Editing a minibinder against an Acidothermus anti-sigma-factor antagonist

Target sequence: MTTMTADSLGSVSTTVLADGIVVRLGGSLDAASLPELRAALLTERPEGRDDVLVDASRVTEVHERALAILVAAVSWAEQTGGRLQFAAMSPALAETARYFAVHDLLPLLPGPGGRAERAALTVAGDGC

Starting binder, 90 residues: NEGEVEIINLRVSKENLEEVIKIVREKLKKYKGSEKVVKKIAKILEKLLSKGYTPVLQIAKRPYKANVFLMIYDEKGNAIDADIIAKLRR

In silico complex, binder last:
């Protein structure tokens, strides 16, 4: 019997940094996640910050409308003069993007330990 | 791995709607049920334009399947929603 705990539930969290924002996605991104995804990635980004880093390493499932929102968020960041990039993608997200032929539209930061990923880890409280 | 991917992006306005529909019809014609899908897309686009939105279509094609993404922008240029509005196979 599989429990329906935090690992199966979709999550969206946002951390505001001096240079942009980090959005962390986890679990199953389904219809229940859509309002939070729109708020974090589309119209309601805080303070007009234009650099968005997405950590999707813990995403276990991506429904097609959630994928569509991710693709639109990349396009919209570019239109506002900003940039949205992924620090990491889970296999589930990567496979879904490939299935829908949009994998090349989701920009991934080069190499592990890039600057944006280090900034996200610094927010996790490694001290000053 | 499943053949080459072609991405077609179409920003839609009242002025180019007829041209966009012709392009969509041409790009989707080899997939099953494409006529019905083109009519559905045209209705969606007409409705969005009438409400003052700017639709953007993104067609992701492989030799044997195609997916049509819709992105919706408001009058201020903000992205407000997105969806996959058609999935076709050859």
């Amino acid at each position: 019997m599989t429990t329906m705990t935090a690992d199966s539930l979709g999550s969206v969290s946002t951390t505001v940094l001096a240079d942009g924002i980090v959005v962390r996605l986890g679990g199953s991104l389904d219809a229940a996640s859509l309002p939070e995804l729109r708020a974090a990635l589309l119209t309601e980004r805080p303070e007009g910050r234009d650099d968005v880093l997405v950590d999707a390493s813990r995403v276990t499932e991506v429904h097609e409308r959630a994928l569509a929102i991710l693709v639109a968020a990349v396009s919209w960041a570019e239109q506002t003069g900003g940039r949205l990039q992924f620090a990491a993608m889970s296999p589930a997200l990567a496979e879904t993007a490939r299935y829908f032929a949009v994998h090349d539209l989701l920009p991934l930061l080069p190499g592990p330990g890039g600057r944006a990923e280090r900034a996200a880890l610094t927010v996790a409280g490694d001290g000053c | 791995n499943e053949g080459e991917v072609e991405i077609i992006n179409l920003r839609v306005s009242k002025e180019n709607l007829e041209e966009v529909i012709k392009i969509v019809r041409e790009k989707l014609k080899k997939y099953k049920g494409s006529e019905k899908v083109v009519k559905k897309i045209a209705k969606i686009l007409e409705k969005l334009l009438s409400k003052g939105y700017t639709p953007v279509l993104q067609i992701a094609k492989r030799p044997y399947k195609a997916n049509v993404f819709l992105m919706i922008y408001d009058e201020k240029g903000n992205a407000i929603d997105a969806d996959i509005i058609a999935k076709l196979r050859r």

The site was largely helical. On the target, Ala68, Ile69, Ala72 and Trp76 formed a nonpolar surface, Phe100, Ala101, Val102 and Leu105 extended it, and Arg38, Glu64 and Arg65 supplied charge. The binder met it mainly with strands and their connecting loops. All structures and effects on binding described here were computed, not measured.

Step 1 combined I80V and I84V, and predicted binding improved. Binder position 80, on the fourth strand, still only grazed the target's Arg38, Leu42 and Thr43. Val84, one carbon shorter than isoleucine, stayed against target Glu64 but left Phe100. Elsewhere the binder's Phe69 gained packing on target Leu67, while its Asp83 came near the like-charged Glu64. The smaller side chains may have let the sheet settle differently, though neither could be credited alone. Both entered the working design.

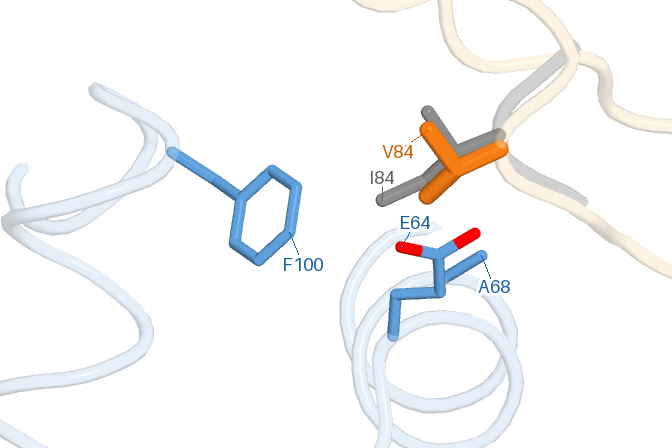
I84V beside target Glu64, Ala68 and Phe100, with the old side chain in gray, the new one in orange and target residues in blue. Throughout, dashed lines are the polar contacts of just the one model drawn; the text goes by what most predictions agree on, which may be fewer bonds.

With V37T in step 2, the modelled interaction got stronger. This position in the binder's second helix had no steady target contact before or after. The close approach of binder Asp83 to target Glu64 disappeared, which could have eased repulsion, but any such effect was indirect. The edit was kept.

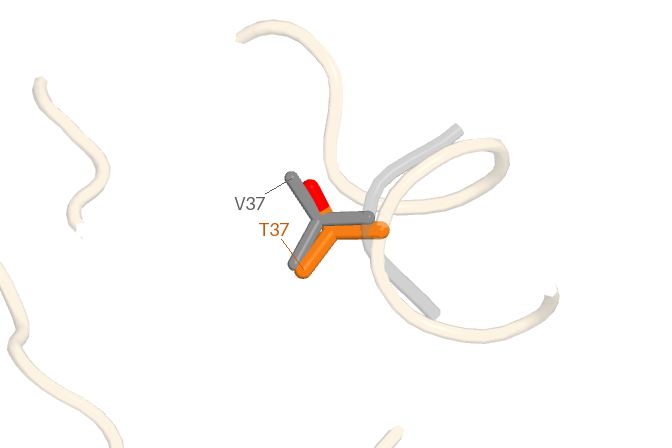
V37T, with no target residue close enough to be drawn.

Step 3, A79L, was predicted to impair binding severely. The binder's loop residue Ala79 had rested on target Trp76 and made a backbone-to-backbone hydrogen bond with Thr43. Leucine added packing on Leu42 and Ala72, but that bond was lost, as was the one from binder Gly77 to Trp76. The extra bulk probably displaced the loop. Alanine stayed.

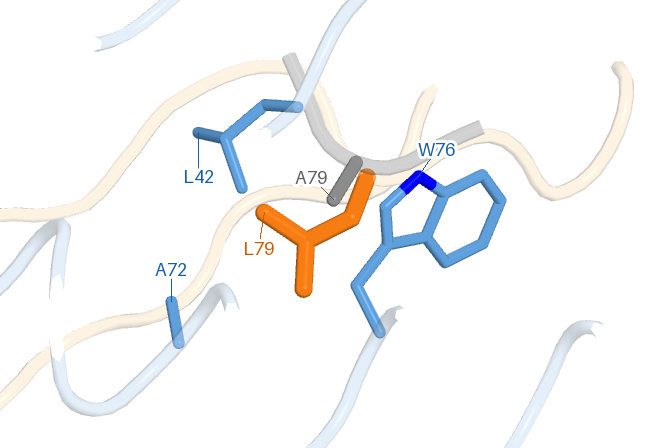
A79L with target Leu42, Ala72 and Trp76.

Step 4 paired F69S with N78H, and predicted binding fell sharply. The binder's Phe69, on the third strand, had covered target Leu67, Ala68, Phe100 and Val102, while its Asn78 had leaned on Trp76. The variant could not be placed reliably on the target. Trading a large nonpolar ring for serine was a plausible cause, although histidine may have contributed. Both edits were dropped.

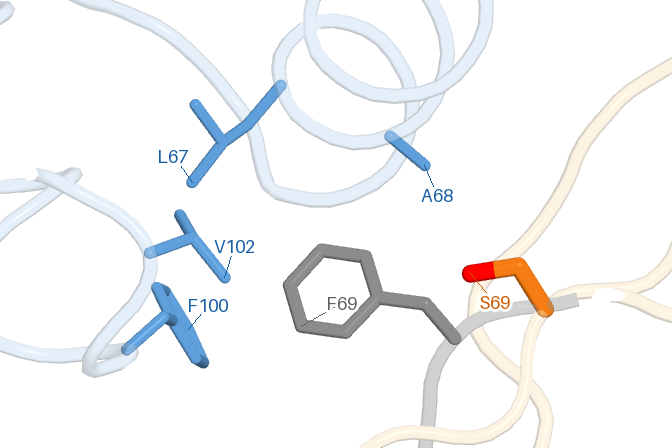
F69S with target Leu67, Ala68, Phe100 and Val102.

N67V, in step 5, was predicted to destabilize the complex greatly. Asn67 on the binder's third strand had both touched target Phe100 and hydrogen-bonded to its backbone. Valine preserved the touch but had no polar group for the bond, and binder Ala60 also lost its packing on target Ala101. The amide seemed to help position this part of the sheet, and it was retained.

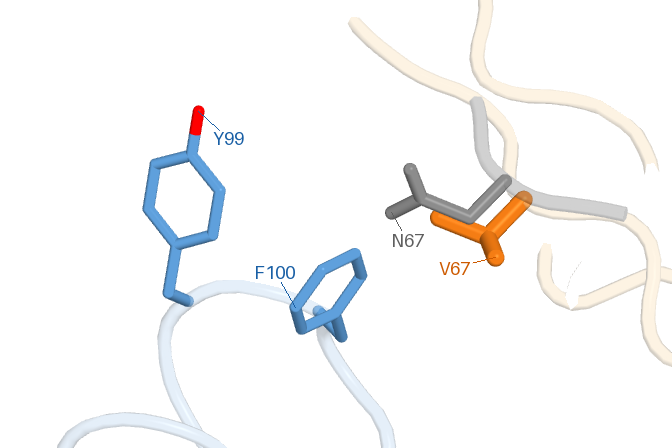
N67V with target Tyr99 and Phe100.

Step 6 tried F69E, and the modelled interaction became much weaker. No dependable arrangement of the complex emerged. Glutamate is costly to strip of water, and the target's Leu67, Ala68, Phe100 and Val102 offered no compensating charge. This single edit supported the need for a nonpolar side chain here, and Phe69 remained.

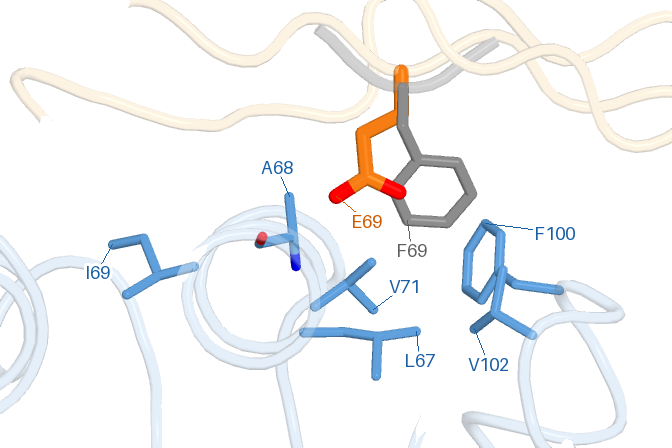
F69E laid onto the earlier design's pose, with target Leu67, Ala68, Ile69, Val71, Phe100 and Val102.

In step 7, K87R greatly reduced predicted binding. Lys87 on the binder's fourth strand had formed a salt bridge with target Glu64 and packed against both that residue and Phe100. Arginine kept the positive charge, yet the binder's placement became uncertain. Its broader tip may have fitted poorly, but no reliable contacts were available to confirm this. The edit was discarded.

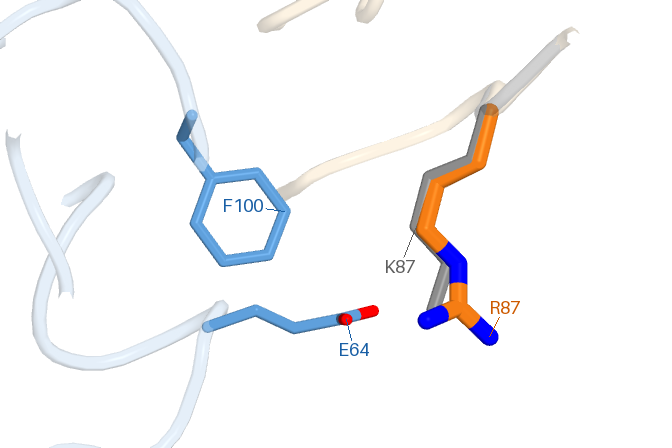
K87R laid onto the earlier design's pose, with target Glu64 and Phe100.

Step 8 made K87Y, which was predicted to impair binding heavily. Again the binding geometry was unresolved. Tyrosine could not replace the salt bridge to target Glu64, and taken with the arginine result, this suggested that lysine's slim, flexible shape mattered as well as its charge. Lysine stayed.

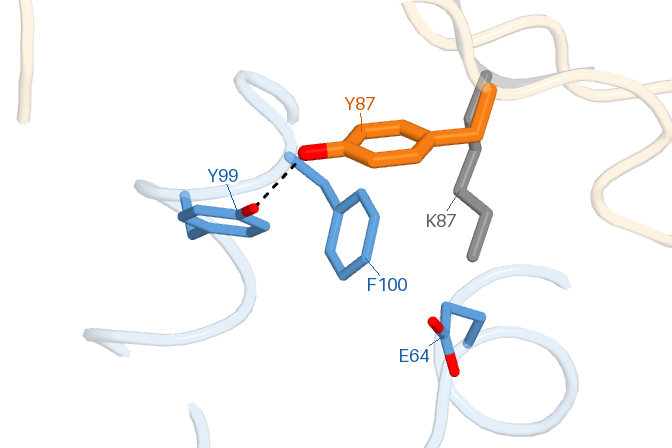
K87Y with target Glu64, Tyr99 and Phe100.

For N78F in step 9, predicted binding was far lower. Both asparagine and phenylalanine at this binder loop position lay against target Trp76, so the contacts did not explain the loss. Asparagine tolerates unusual backbone angles, and the loop may have depended on that. The working design kept Asn78.

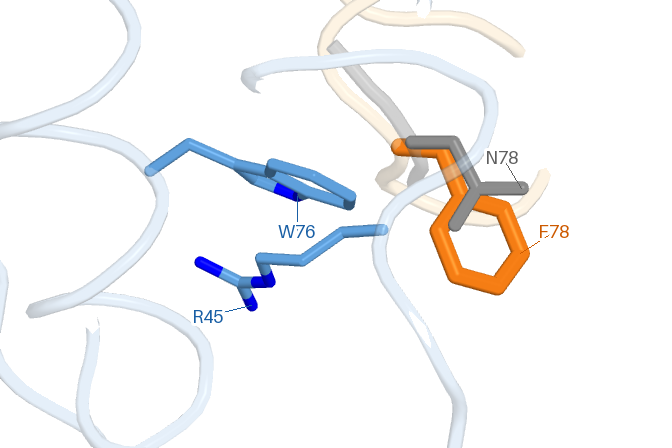
N78F with target Arg45 and Trp76.

Step 10 brought V5I and R62Q together, and they were predicted to stabilize the complex. In the binder, Ile5 in a loop and Gln62 on the second strand both packed on target Ala101, as their predecessors had. The hydrogen bond from Arg62 to the backbone of target Arg98 went, along with binder Ala60's packing on Ala101. These losses did not account for the gain. Isoleucine may have covered Ala101 better, or removing a positive charge near Arg98 may have helped. Both edits were carried forward.

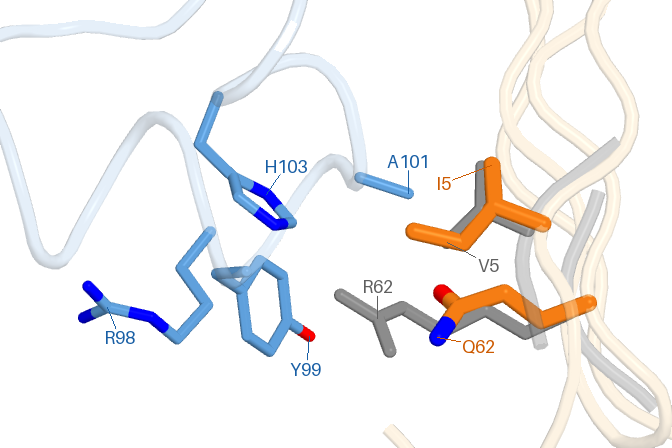
R62Q and V5I with target Arg98, Tyr99, Ala101 and His103.

After A60R and Y73L in step 11, the modelled interaction was much weaker. On the binder's second strand, where alanine had hardly reached the target, Arg60 bonded to the Ala101 backbone, packed on Val102 and Leu105, and formed a salt bridge with Asp104. Leu73 on the third strand still met target Trp76 but lacked tyrosine's hydrogen bond to Gln79. Binder Asn78 and Arg89 gained contacts with target Pro46 and Tyr99, respectively. However, binder Asn67 and Phe69 both lost packing on Phe100, and Phe69 also left Leu67. New peripheral contacts apparently could not repay a loosened center. Neither edit was kept.

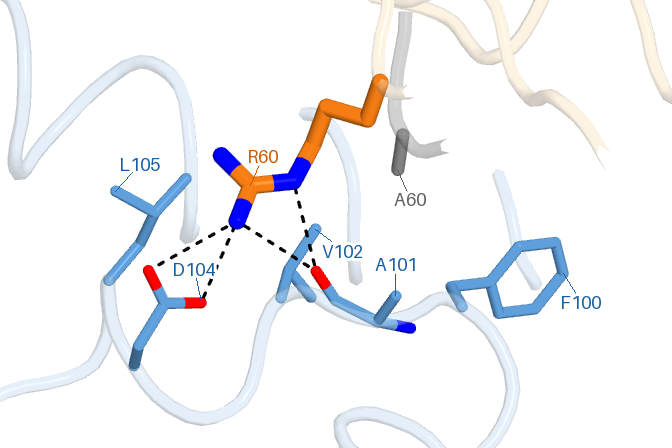
A60R with target Phe100, Ala101, Val102, Asp104 and Leu105.

Step 12, D81Y with D83Y, was predicted to destabilize the complex severely. On the binder's fourth strand, Asp81 had formed salt bridges with target Arg38 and Arg65, and Asp83 with Arg65. The double tyrosine variant had no trustworthy docked position. Losing both acids probably outweighed any relief for Asp83, which had again been near target Glu64. The aspartates remained, with their separate roles untested.

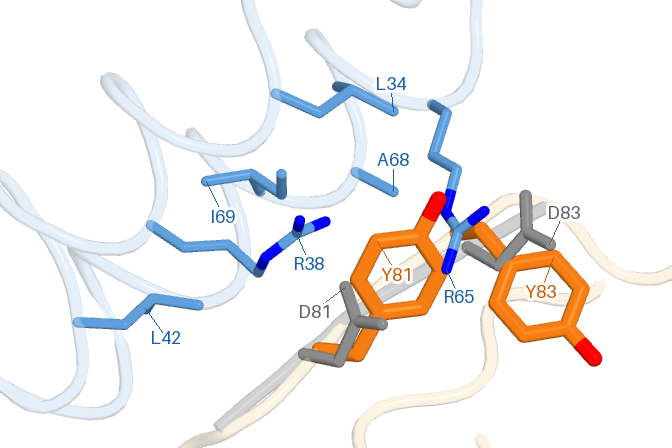
D81Y and D83Y laid onto the earlier design's pose, with target Leu34, Arg38, Leu42, Arg65, Ala68 and Ile69.

K40E and Q62R made up step 13, and predicted binding dropped steeply. The binder's Lys40, in its second helix, had made no steady target contact, while Gln62 had rested on target Ala101. How the variant would sit was unclear. Earlier designs had accommodated Arg62, so the charge reversal in the helix or the new context with Ile5 might have mattered. Both edits were set aside.

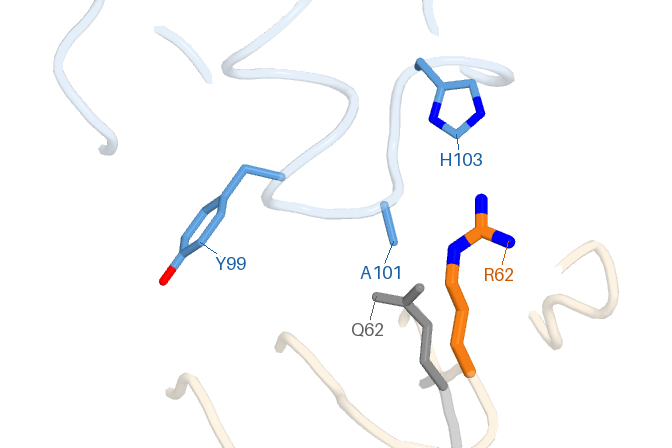
Q62R with target Tyr99, Ala101 and His103.

Step 14 joined A60K and F69L, which were predicted to impair binding greatly. No convincing pose was obtained. Leucine kept binder position 69 nonpolar but offered less surface to the patch around target Phe100 and Val102, while lysine put a long charged chain where Ala60 had skimmed that patch. Either could have been responsible, and neither was adopted.

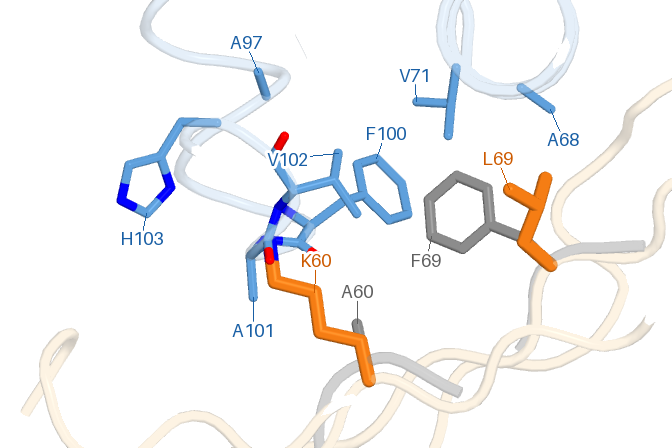
F69L and A60K laid onto the earlier design's pose, with target Ala68, Val71, Ala97, Phe100, Ala101, Val102 and His103.

In step 15, A82S made the modelled interaction far weaker. Serine on the binder's fourth strand kept alanine's packing on target Ala68 and Ile69. It gained a hydrogen bond to the Ala68 backbone, but the binder's backbone bond to target Arg65 was lost. A hydroxyl was probably unwelcome against this nonpolar helix face. Ala82 stayed.

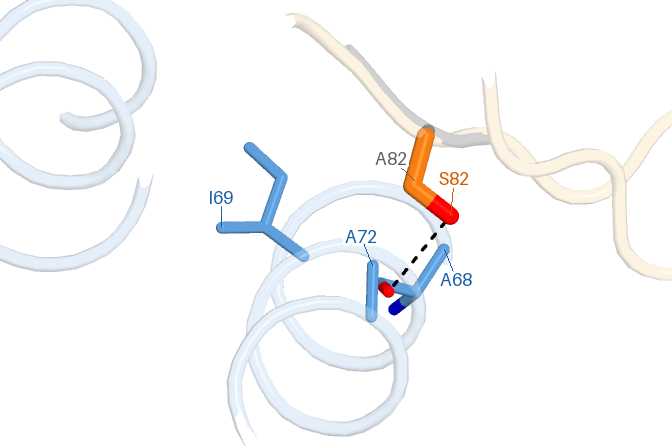
A82S with target Ala68, Ile69 and Ala72.

E75K, in step 16, left predicted binding essentially unchanged. Neither side chain at this binder loop position made steady contact with the target, consistent with a charge reversal having little effect. The working design kept Glu75.

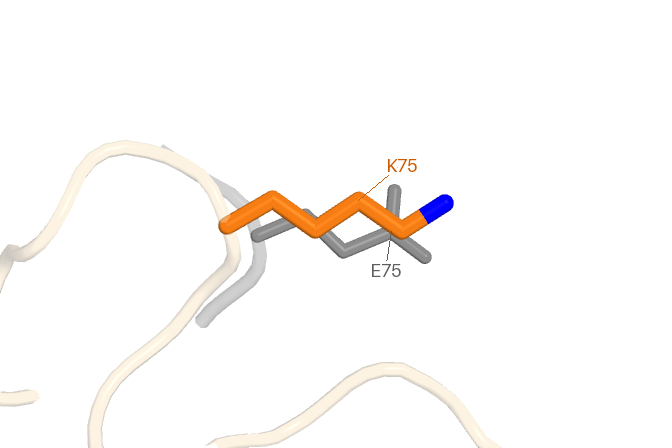
E75K, with no target residue near enough to be drawn.

Step 17 combined Q62V and K65Y, and predicted binding was reduced. The shorter Val62 lost the binder's contact from that position to target Ala101. Tyr65 on the third strand retained the hydrogen bond that lysine had made to the target's Tyr99 backbone. Lost reach at position 62 was the visible difference, though it was not tested alone. Both edits were dropped.

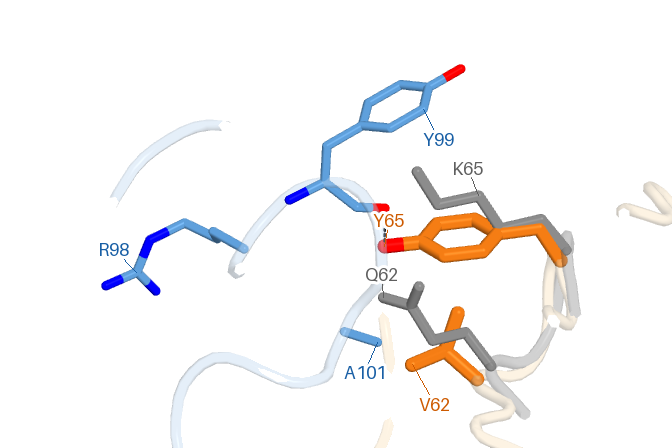
K65Y and Q62V with target Arg98, Tyr99 and Ala101.

With G77N and K87W in step 18, the complex was predicted to be much less stable. In the binder loop, Asn77 made a backbone hydrogen bond to target Trp76, which glycine had only brushed in the working design. Binder Gln62 also gained a bond to the target's Tyr99 backbone. Trp87 still packed on Phe100 but gave up the salt bridge with Glu64. This fitted the earlier results for Lys87, although the loop edit could have shared the blame. Neither was retained.

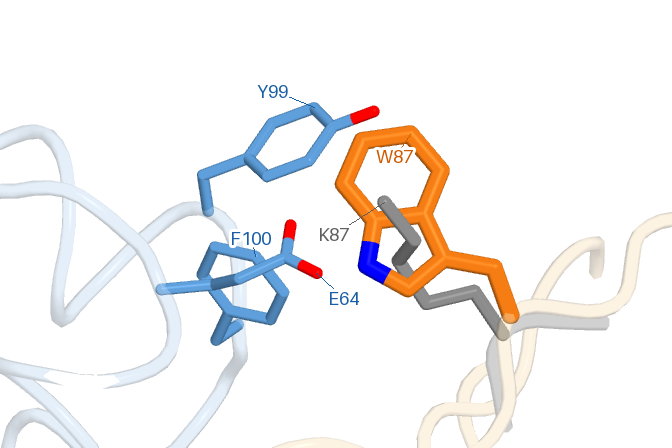
K87W with target Glu64, Tyr99 and Phe100.

Step 19, Q58L, was predicted to improve binding. Gln58 on the binder's second strand had only grazed target Val71, Val102 and Leu105, whereas leucine packed on Leu105. Binder Ala60 regained contact with target Ala101, and the backbone of binder Ala79 gained a hydrogen bond to Thr43. A hydrocarbon side chain likely suited this nonpolar patch better than an amide. The edit was kept.

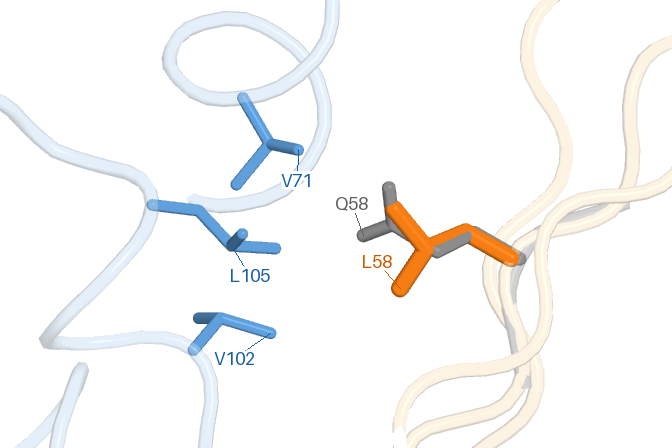
Q58L with target Val71, Val102 and Leu105.

That working design was the best overall, carrying V5I, V37T, Q58L, R62Q, I80V and I84V. Its predicted binding was far better than that of the starting binder, and its interface was modelled with confidence.

Final sequence: NEGEIEIINLRVSKENLEEVIKIVREKLKKYKGSEKTVKKIAKILEKLLSKGYTPVLLIAKQPYKANVFLMIYDEKGNAVDADVIAKLRR

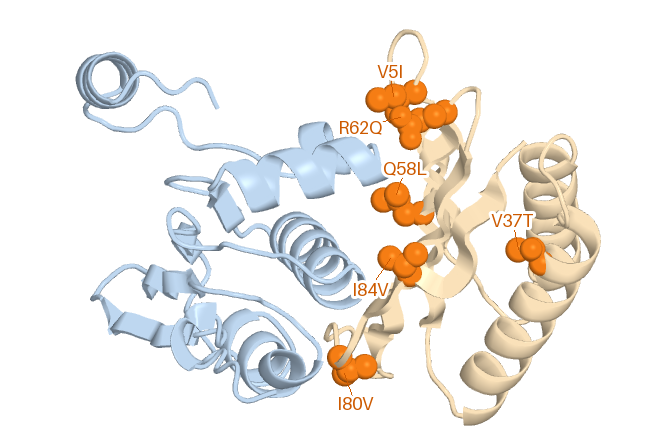
The final complex, with the target in pale blue, the binder in pale orange and side chains that differ from the start as orange spheres.

The predictions favored a binder with a nonpolar center: Phe69 over the target's Leu67, Ala68, Phe100 and Val102, Leu58 against Leu105, and a small Ala82 against Ala68 and Ile69. Binder Ile5, Ala60 and Gln62 gathered around target Ala101. Asn67 was preferred to valine beside target Phe100, although its hydrogen bond was absent from the final model. Near target Trp76 and Thr43, the favored arrangement was binder Tyr73 followed by a loop with Asn78 and a small Ala79. At the charged edge, the models favored the binder's Asp81 and Asp83 opposite target Arg38 and Arg65, and specifically lysine at position 87 opposite Glu64. They argued against charge at binder position 69, a hydroxyl at 82, bulk at 78 or 79, and new contacts gained at the expense of central packing or the loop's backbone bonds.